Scientist: What kind of surface does this nanobody cover? The target is a MORN repeat variant from Streptomycetaceae.

Target sequence: MQRINFDDPDVGKDEDLRVVYRDELFTGEVEEFAGDARVALSTYRDGVPDGPTIEWYPDGTLRSKGSLRMGQVVGEFKDWHPNGVLAVSRIFDERTTLVEHYEWDRNGLPTLTWRFADEEAAHSAW

Starting nanobody: QVQLVESGGGLVQAGGSLRLSCAASGSTSSILKMGWYRQAPGKQRELVAAINSGGNIQYADSVKGRFTLSRDNAKNTVYLQMNSLKPEDTAVYYCNVLTARSYWGQGTQVTVSS

The two are predicted to dock like this:
């Protein structure tokens, strides 16, 4: 799988947010650096996100992680606090609908819990 | 590592127009989706319009035909042209940019008087 650096002058994005490399839609991985530290790596097919997308803090600790299928968010997207504690979890279904959303503070205390199924059950009781 | 600058809100009479803009800067290579949400008093935040990678634009049913989302790729900026405004469009409008995480602007008030 080809990997390119977003700072490469031959890399760009078109009007539809598709990655273009040397005037062609790109298939492969695109990475981004802050100084010497890699801070992002994303996967594309024909210029469209398809596969993992990952971000790091400059010290190499995970900052966020998720996946796309044909440009659409799918599955679980996670964010972490800088101390490595999970901060956010969002879960998308195959129709790209957010179905679960959780948040935690830096000590791991839950600060938001939301599930579509809980709301749907409440509405169905009426 | 994405910074958002919003502008363009304000007060307008029903039937009028406003244009919102949101410029993204910073680590923009990882942007997957850009768009606008709104939240009226006492209501949940709702999607207004967003562009996904690949060029698909989604609009809320309540704004179709009246609002137009567009993008200036060179400036990493999205615009929301709001025409035929109704009092029901009154809300705080938030720019949203999705990478592996979600970024939100500060919000801009749109008020449509009758």
């Amino acid at each position: 799988m080809q990997r390119i650096n977003f700072d490469d002058p031959d890399v760009g994005k078109d009007e539809d947010l598709r990655v273009v490399y040397r005037d062609e839609l790109f298939t492969g991985e695109v990475e981004e650096f802050a100084g010497d530290a890699r801070v992002a790596l994303s996967t594309y097919r024909d210029g469209v996100p398809d596969g993992p997308t990952i971000e790091w803090y400059p010290d190499g600790t995970l900052r966020s992680k998720g996946s796309l299928r044909m440009g659409q968010v799918v599955g679980e997207f996670k964010d972490w606090h800088p101390n490595g504690v999970l901060a956010v979890s969002r879960i998308f279904d195959e129709r790209t609908t957010l179905v679960e959303h959780y948040e935690w503070d830096r000590n791991g205390l839950p600060t938001l819990t939301w599930r579509f199924a809980d709301e749907e059950a409440a509405h169905s009781a009426w | 590592q994405v910074q958002l600058v919003e502008s363009g809100g304000g007060l307008v009479q029903a039937g009028g127009s406003l244009r919102l803009s949101c410029a993204a800067s910073g680590s923009t290579s990882s942007i997957l989706k850009m768009g606008w949400y709104r939240q009226a008093p006492g209501k949940q935040r709702e999607l207004v319009a967003a562009i996904n990678s690949g060029g698909n634009i989604q609009y809320a049913d309540s704004v179709k035909g009246r609002f137009t989302l567009s993008r200036d790729n060179a400036k990493n900026t999205v615009y929301l042209q709001m025409n035929s405004l109704k009092p029901e469009d009154t809300a705080v409008y938030y720019c949203n940019v999705l990478t592996a995480r979600s970024y939100w602007g500060q919000g801009t008030q749109v008020t449509v008087s009758s």

Colleague: It covers a run of strands and their adjoining loops, where charged side chains mix with hydrophobic patches. The structures and binding changes I describe are all predictions, not laboratory measurements. Numbering is sequential along each chain, with no antibody scheme. Each variant is compared with the parent, the best design so far.

Scientist: What do the CDR3 mutations T99->G and A100->R do?

Colleague: Computed binding goes down. In the parent, T99 hydrogen-bonds to target E55 and A100 rests against target S64. The variant has no reliable pose, so I can't separate losing a hydroxyl from adding bulk and charge.

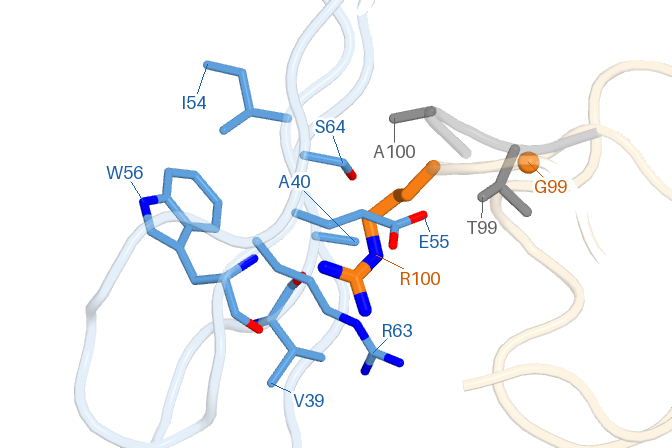
T99->G and A100->R, laid onto the parent's pose near target E55, R63 and S64, with old side chains gray, new ones orange and target residues blue. Each close-up shows one of several predicted models, with close polar atoms joined by dashes; some don't hold up in repeat predictions, and the text doesn't count them.

Scientist: And S27->N, in CDR1?

Colleague: Computed binding goes up sharply, making this the parent. Serine only grazes target E32, whereas the longer asparagine hydrogen-bonds to it and packs against target F6. The pose also shifts: binder T28 gains a hydrogen bond to target K13, and binder L32 reaches target F77. The benefit may come partly from that reseating.

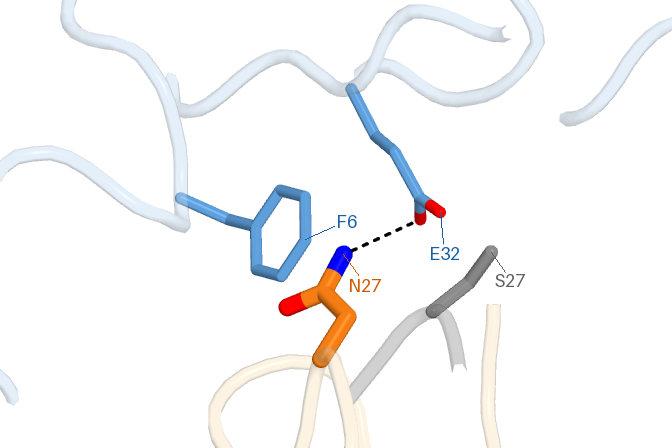
S27->N beside target F6 and E32.

Scientist: What about S53->W in CDR2, together with A100->S?

Colleague: Computed binding goes up, and both are carried forward. S53 hardly meets target G71, but tryptophan spreads across target L17, R18, V48, P49 and G71, a largely nonpolar patch suited to a broad ring. S100 stays against the target strands and adds side-chain hydrogen bonds to E55 and S64 there.

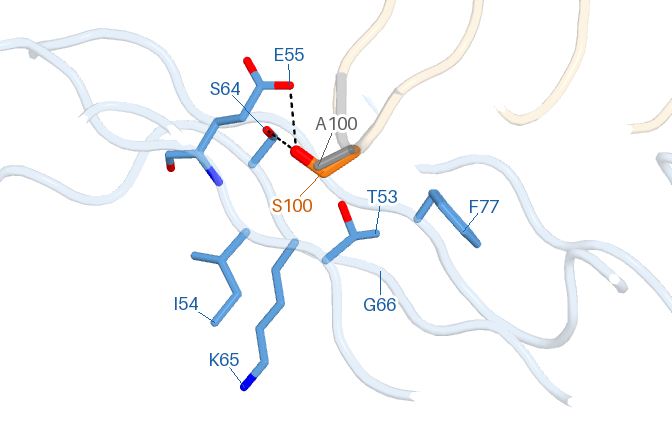
A100->S among target T53, I54, E55, S64 and K65.

Scientist: What if S100->A reverses just one of those?

Colleague: Computed binding holds steady, and the parent stays. Alanine gives up the hydrogen bonds but still fits against target T53, I54, E55 and S64. The hydroxyl seems dispensable, which points to W53 as the source of the previous gain.

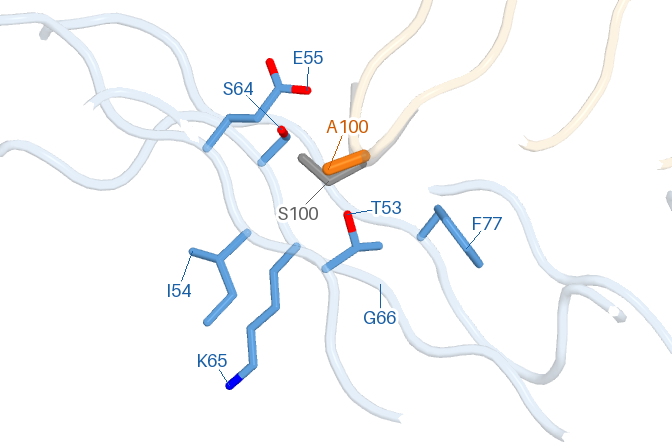
S100->A beside target T53, I54, E55 and S64.

Scientist: How does G54->H fare in CDR2?

Colleague: There is no real change in computed binding, so glycine stays. It only brushes target G71, while histidine packs on target G71 and Q72 and hydrogen-bonds to the M70 backbone. Extra contacts don't necessarily bring a gain.

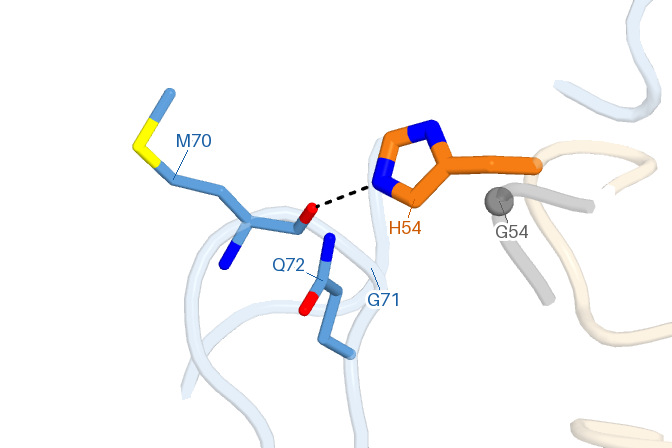
G54->H near target M70, G71 and Q72.

Scientist: And S100->R?

Colleague: Computed binding goes down steeply. Serine's snug fit against the target strands gives way to no dependable pose. Although the acidic target E55 is nearby, arginine is probably too large for this spot.

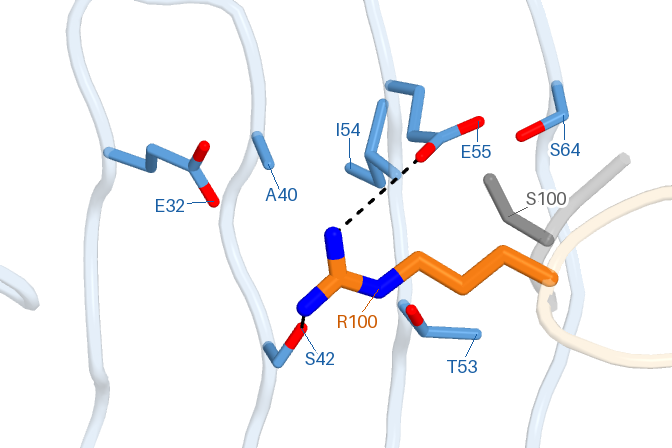
S100->R with target E32, T53, I54, E55 and S64.

Scientist: What happens with T28->E and S29->D in CDR1?

Colleague: The pair sends computed binding far down. T28's side-chain hydrogen bond to target K13 and S29's backbone bond to target Y44 give way to backbone bonds with K13. Neither acid forms a salt bridge with that lysine, and binder N73 and N76 lose hydrogen bonds. Added negative charge may suit this acid-rich neighborhood poorly.

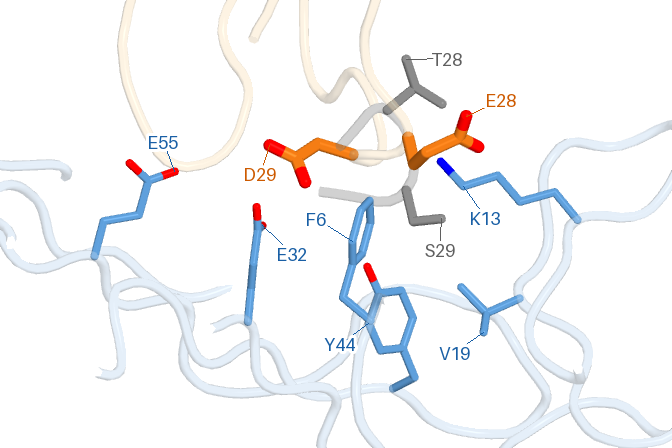
T28->E and S29->D near target K13, E32 and Y44.

Scientist: Suppose K33->M, W53->S and S100->A come together?

Colleague: Computed binding goes down a long way. Methionine keeps lysine's contact with target F92 but loses target V73 and the bond to the T96 backbone. Serine replaces tryptophan's broad packing with a hydrogen bond to the target G71 backbone. Since S100->A is neutral alone, suspicion falls on the other mutations.

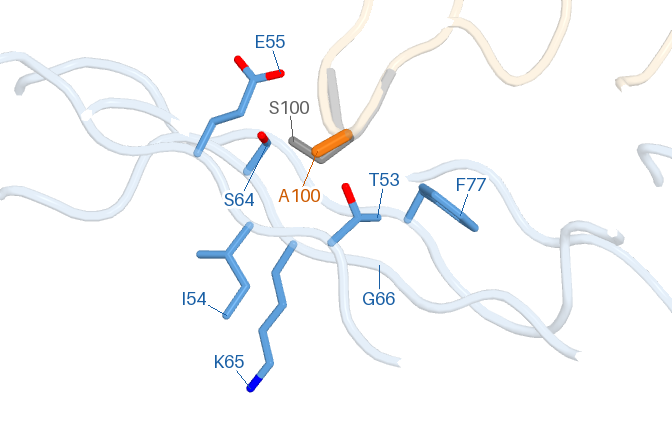
S100->A, one of this variant's mutations, near target T53, I54, E55 and S64.

Scientist: How about S100->L with Y103->N, both in CDR3?

Colleague: Down goes computed binding, by a wide margin. Leucine reaches target F77 but lacks serine's bonds to target E55 and S64, while binder L32 and K33 lose packing, perhaps through crowding. N103 loses tyrosine's faint touch on target E55. Either mutation could be responsible.

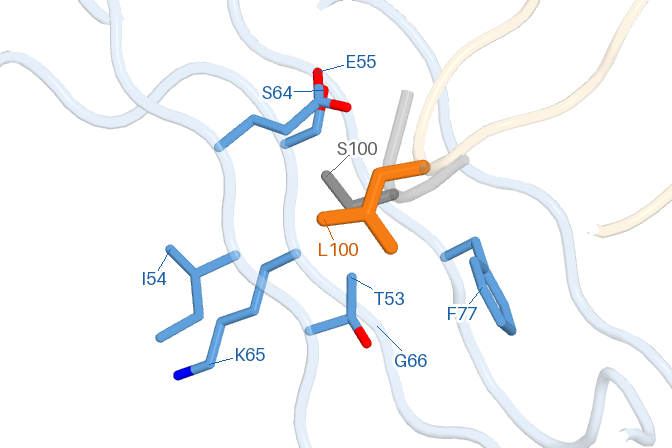
S100->L among target T53, E55, S64, K65 and F77.

Scientist: What does L98->F do in CDR3?

Colleague: Computed binding goes up, giving a new parent. Leucine lies against target F77 and F92. Phenylalanine keeps F77 and trades F92 for the target's terminal W126, which binder K33 now touches too. Gathering aromatic rings together may be what helps.

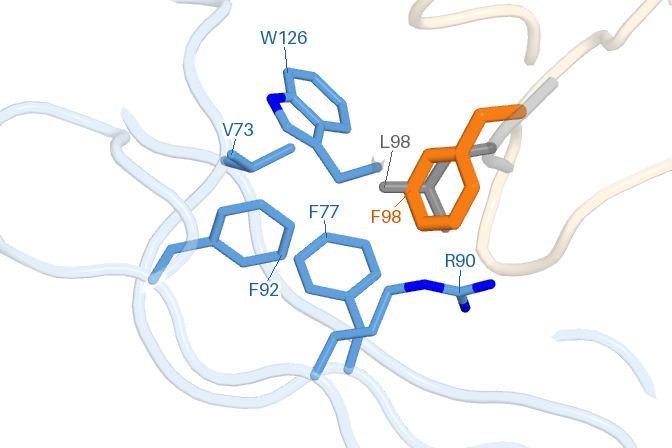
L98->F near target F77, F92 and W126.

Scientist: And F98->L combined with Y103->S?

Colleague: Computed binding goes down heavily. Leucine returns to target V73, F77 and F92, and the W126 contacts vanish. Serine also loses the hydrogen bond that Y103 makes to target E55 in this parent. The reversal undoes a gain, and the shorter side chain at 103 may add to the cost.

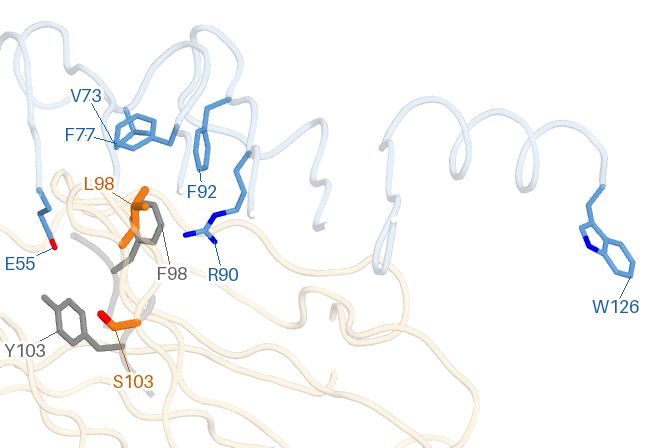
F98->L and Y103->S with target E55, F77, F92 and W126.

Scientist: What comes of S100->N?

Colleague: It takes computed binding down. Asparagine keeps serine's bond to target S64 and adds bonds to the target backbone, but neighboring binder T99 and R101 lose contacts with target E55. Even modest extra bulk seems to disturb the loop.

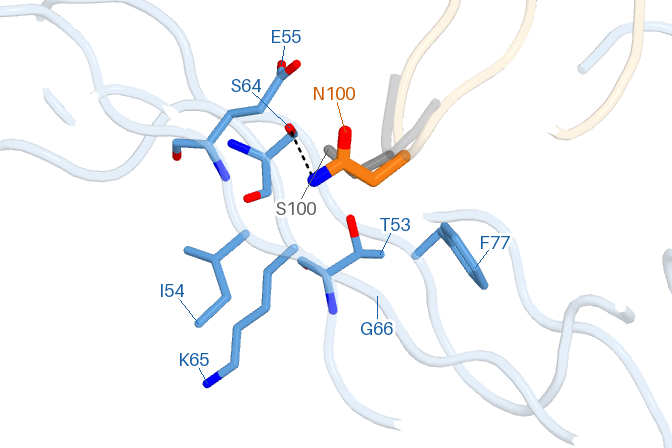
S100->N beside target T53, E55, S64 and F77.

Scientist: And its neighbor, R101->T?

Colleague: Computed binding stays level, and the parent is unchanged. Arginine forms a salt bridge with target E55 but sits near the like-charged target R63. Threonine gives up both and hydrogen-bonds to target D79, so the effects may cancel.

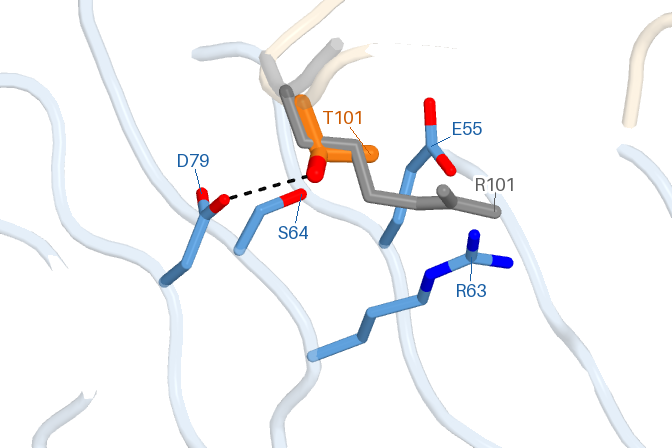
R101->T near target E55, R63, S64 and D79.

Scientist: What does K33->M do alone?

Colleague: Computed binding goes down. Here lysine packs against target W126 and bonds to its backbone. Methionine cannot donate that hydrogen bond and lies on target F92 instead, while binder F98 loses W126 too. K33 and F98 seem to hold that residue jointly.

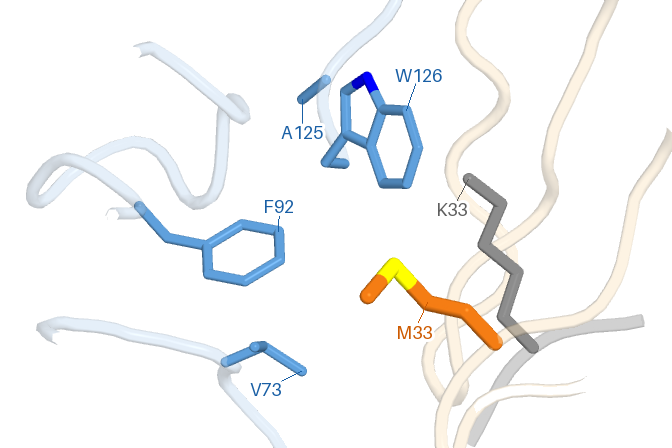
K33->M near target F92 and W126.

Scientist: What about K33->W, F98->L and R101->T together?

Colleague: With these, computed binding goes up, and all three enter the parent. The pose shifts and the W126 contacts go. W33 covers target R90, F92 and L98, and the binder's L98 packs on target F77, R90 and F92. T101 replaces the salt bridge with hydrogen bonds to target E55 and S64. The framework joins in, with binder Y37 on target H101 and binder R45 on target L112. Tryptophan's broad face may pair well with the smaller leucine, but no variant isolates it.

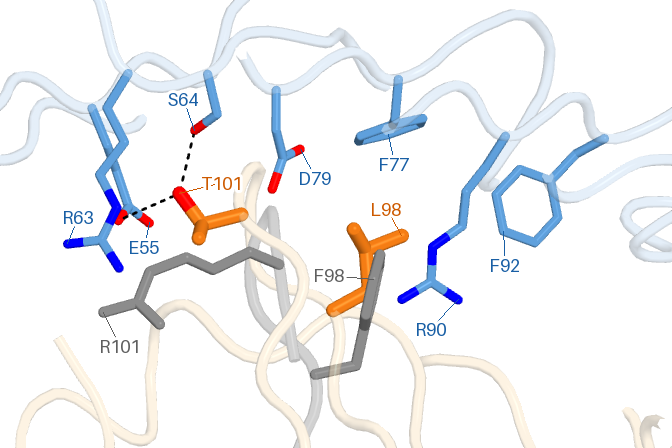
F98->L and R101->T with target E55, S64, F77, R90 and F92.

Scientist: How do N27->L, S29->N and T101->I fare?

Colleague: Computed binding goes down markedly. L27 loses asparagine's hold on target F6 and E32. I101 touches target R63 and D79 but has no hydroxyl for E55 and S64. N29 exchanges the backbone bond to target Y44 for a bond to E55. Putting nonpolar groups at polar sites is a plausible cause.

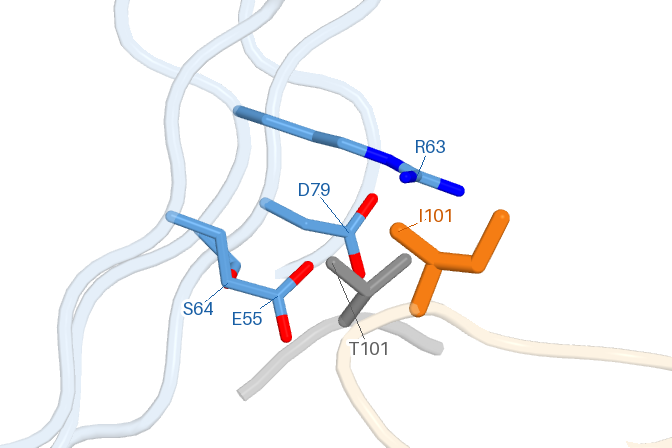
T101->I, one of this variant's mutations, near target E55, R63, S64 and D79.

Scientist: And S29->T?

Colleague: Computed binding is essentially unmoved, so serine remains. Threonine adds packing on target K13 and keeps the bond to target Y44, which uses the binder's backbone and so needs no particular side-chain group.

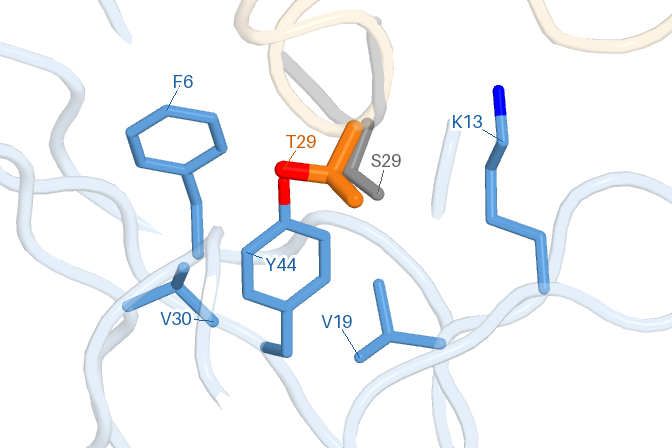
S29->T beside target K13 and Y44.

Scientist: What of L32->Q, N56->Q and L98->I?

Colleague: For this variant, computed binding goes down. Q32 keeps target P49 and L68 but loses F77, and I98 loses target F92. Q56 preserves the hydrogen bond to target T96. Thinner packing on the aromatic patch is the likeliest cause, though the mutations aren't separated.

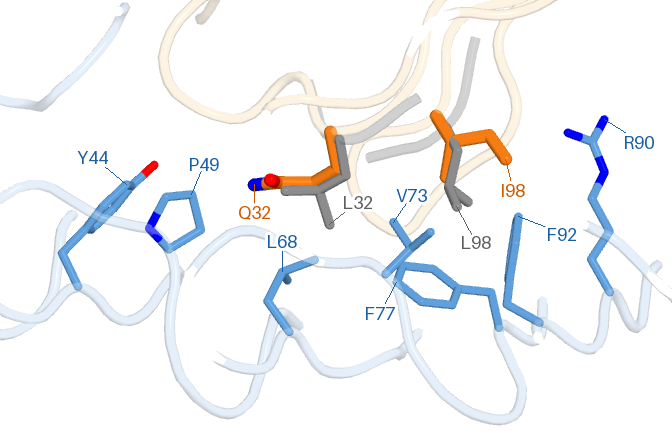
L32->Q and L98->I with target P49, L68, F77, R90 and F92.

Scientist: And Y103->N by itself?

Colleague: Computed binding goes down. Tyrosine reaches target E55 with a hydrogen bond, whereas the shorter asparagine finds no lasting contact. Binder Q1 and N27 also lose contacts, suggesting that Y103 helps steady the pose.

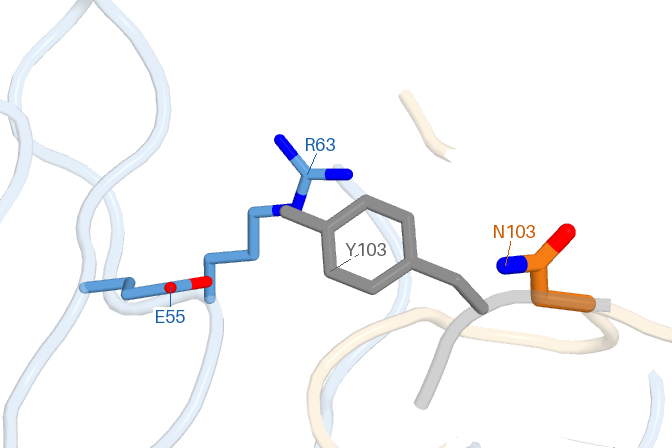
Y103->N near target E55 and R63.

Scientist: Which design comes out best overall?

Colleague: The one carrying S27->N, K33->W, S53->W, A100->S and R101->T. Its computed binding is far above the start's, and its interface is predicted with confidence.

Final nanobody: QVQLVESGGGLVQAGGSLRLSCAASGNTSSILWMGWYRQAPGKQRELVAAINWGGNIQYADSVKGRFTLSRDNAKNTVYLQMNSLKPEDTAVYYCNVLTSTSYWGQGTQVTVSS

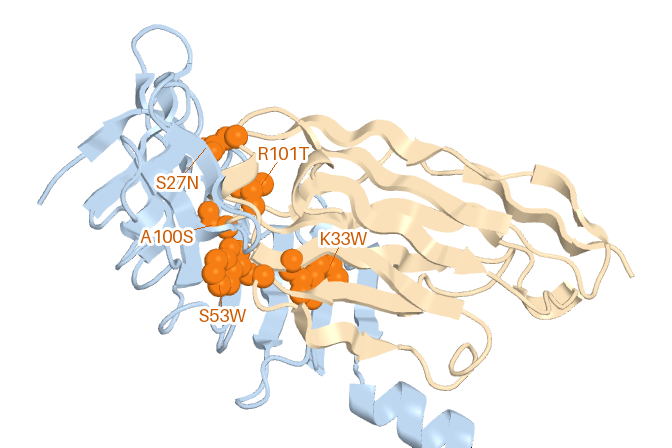
The whole final complex, with the target pale blue, the binder pale orange and side chains that differ from the start as orange spheres.

Scientist: So what does this target want from a binder?

Colleague: The predictions favor asparagine at binder position 27, against target F6 and E32, and tryptophan at 53, over the patch around target L17, V48 and P49. They favor binder L32, W33 and L98 together on the region around target F77, R90 and F92, although phenylalanine does better at 98 while 33 is lysine. Near target E55 and S64, they favor hydrogen-bonding T99, T101 and Y103, with a small serine or alanine at 100. They disfavor larger residues at 100, short ones at 103, methionine at 33 and paired acids at 28 and 29.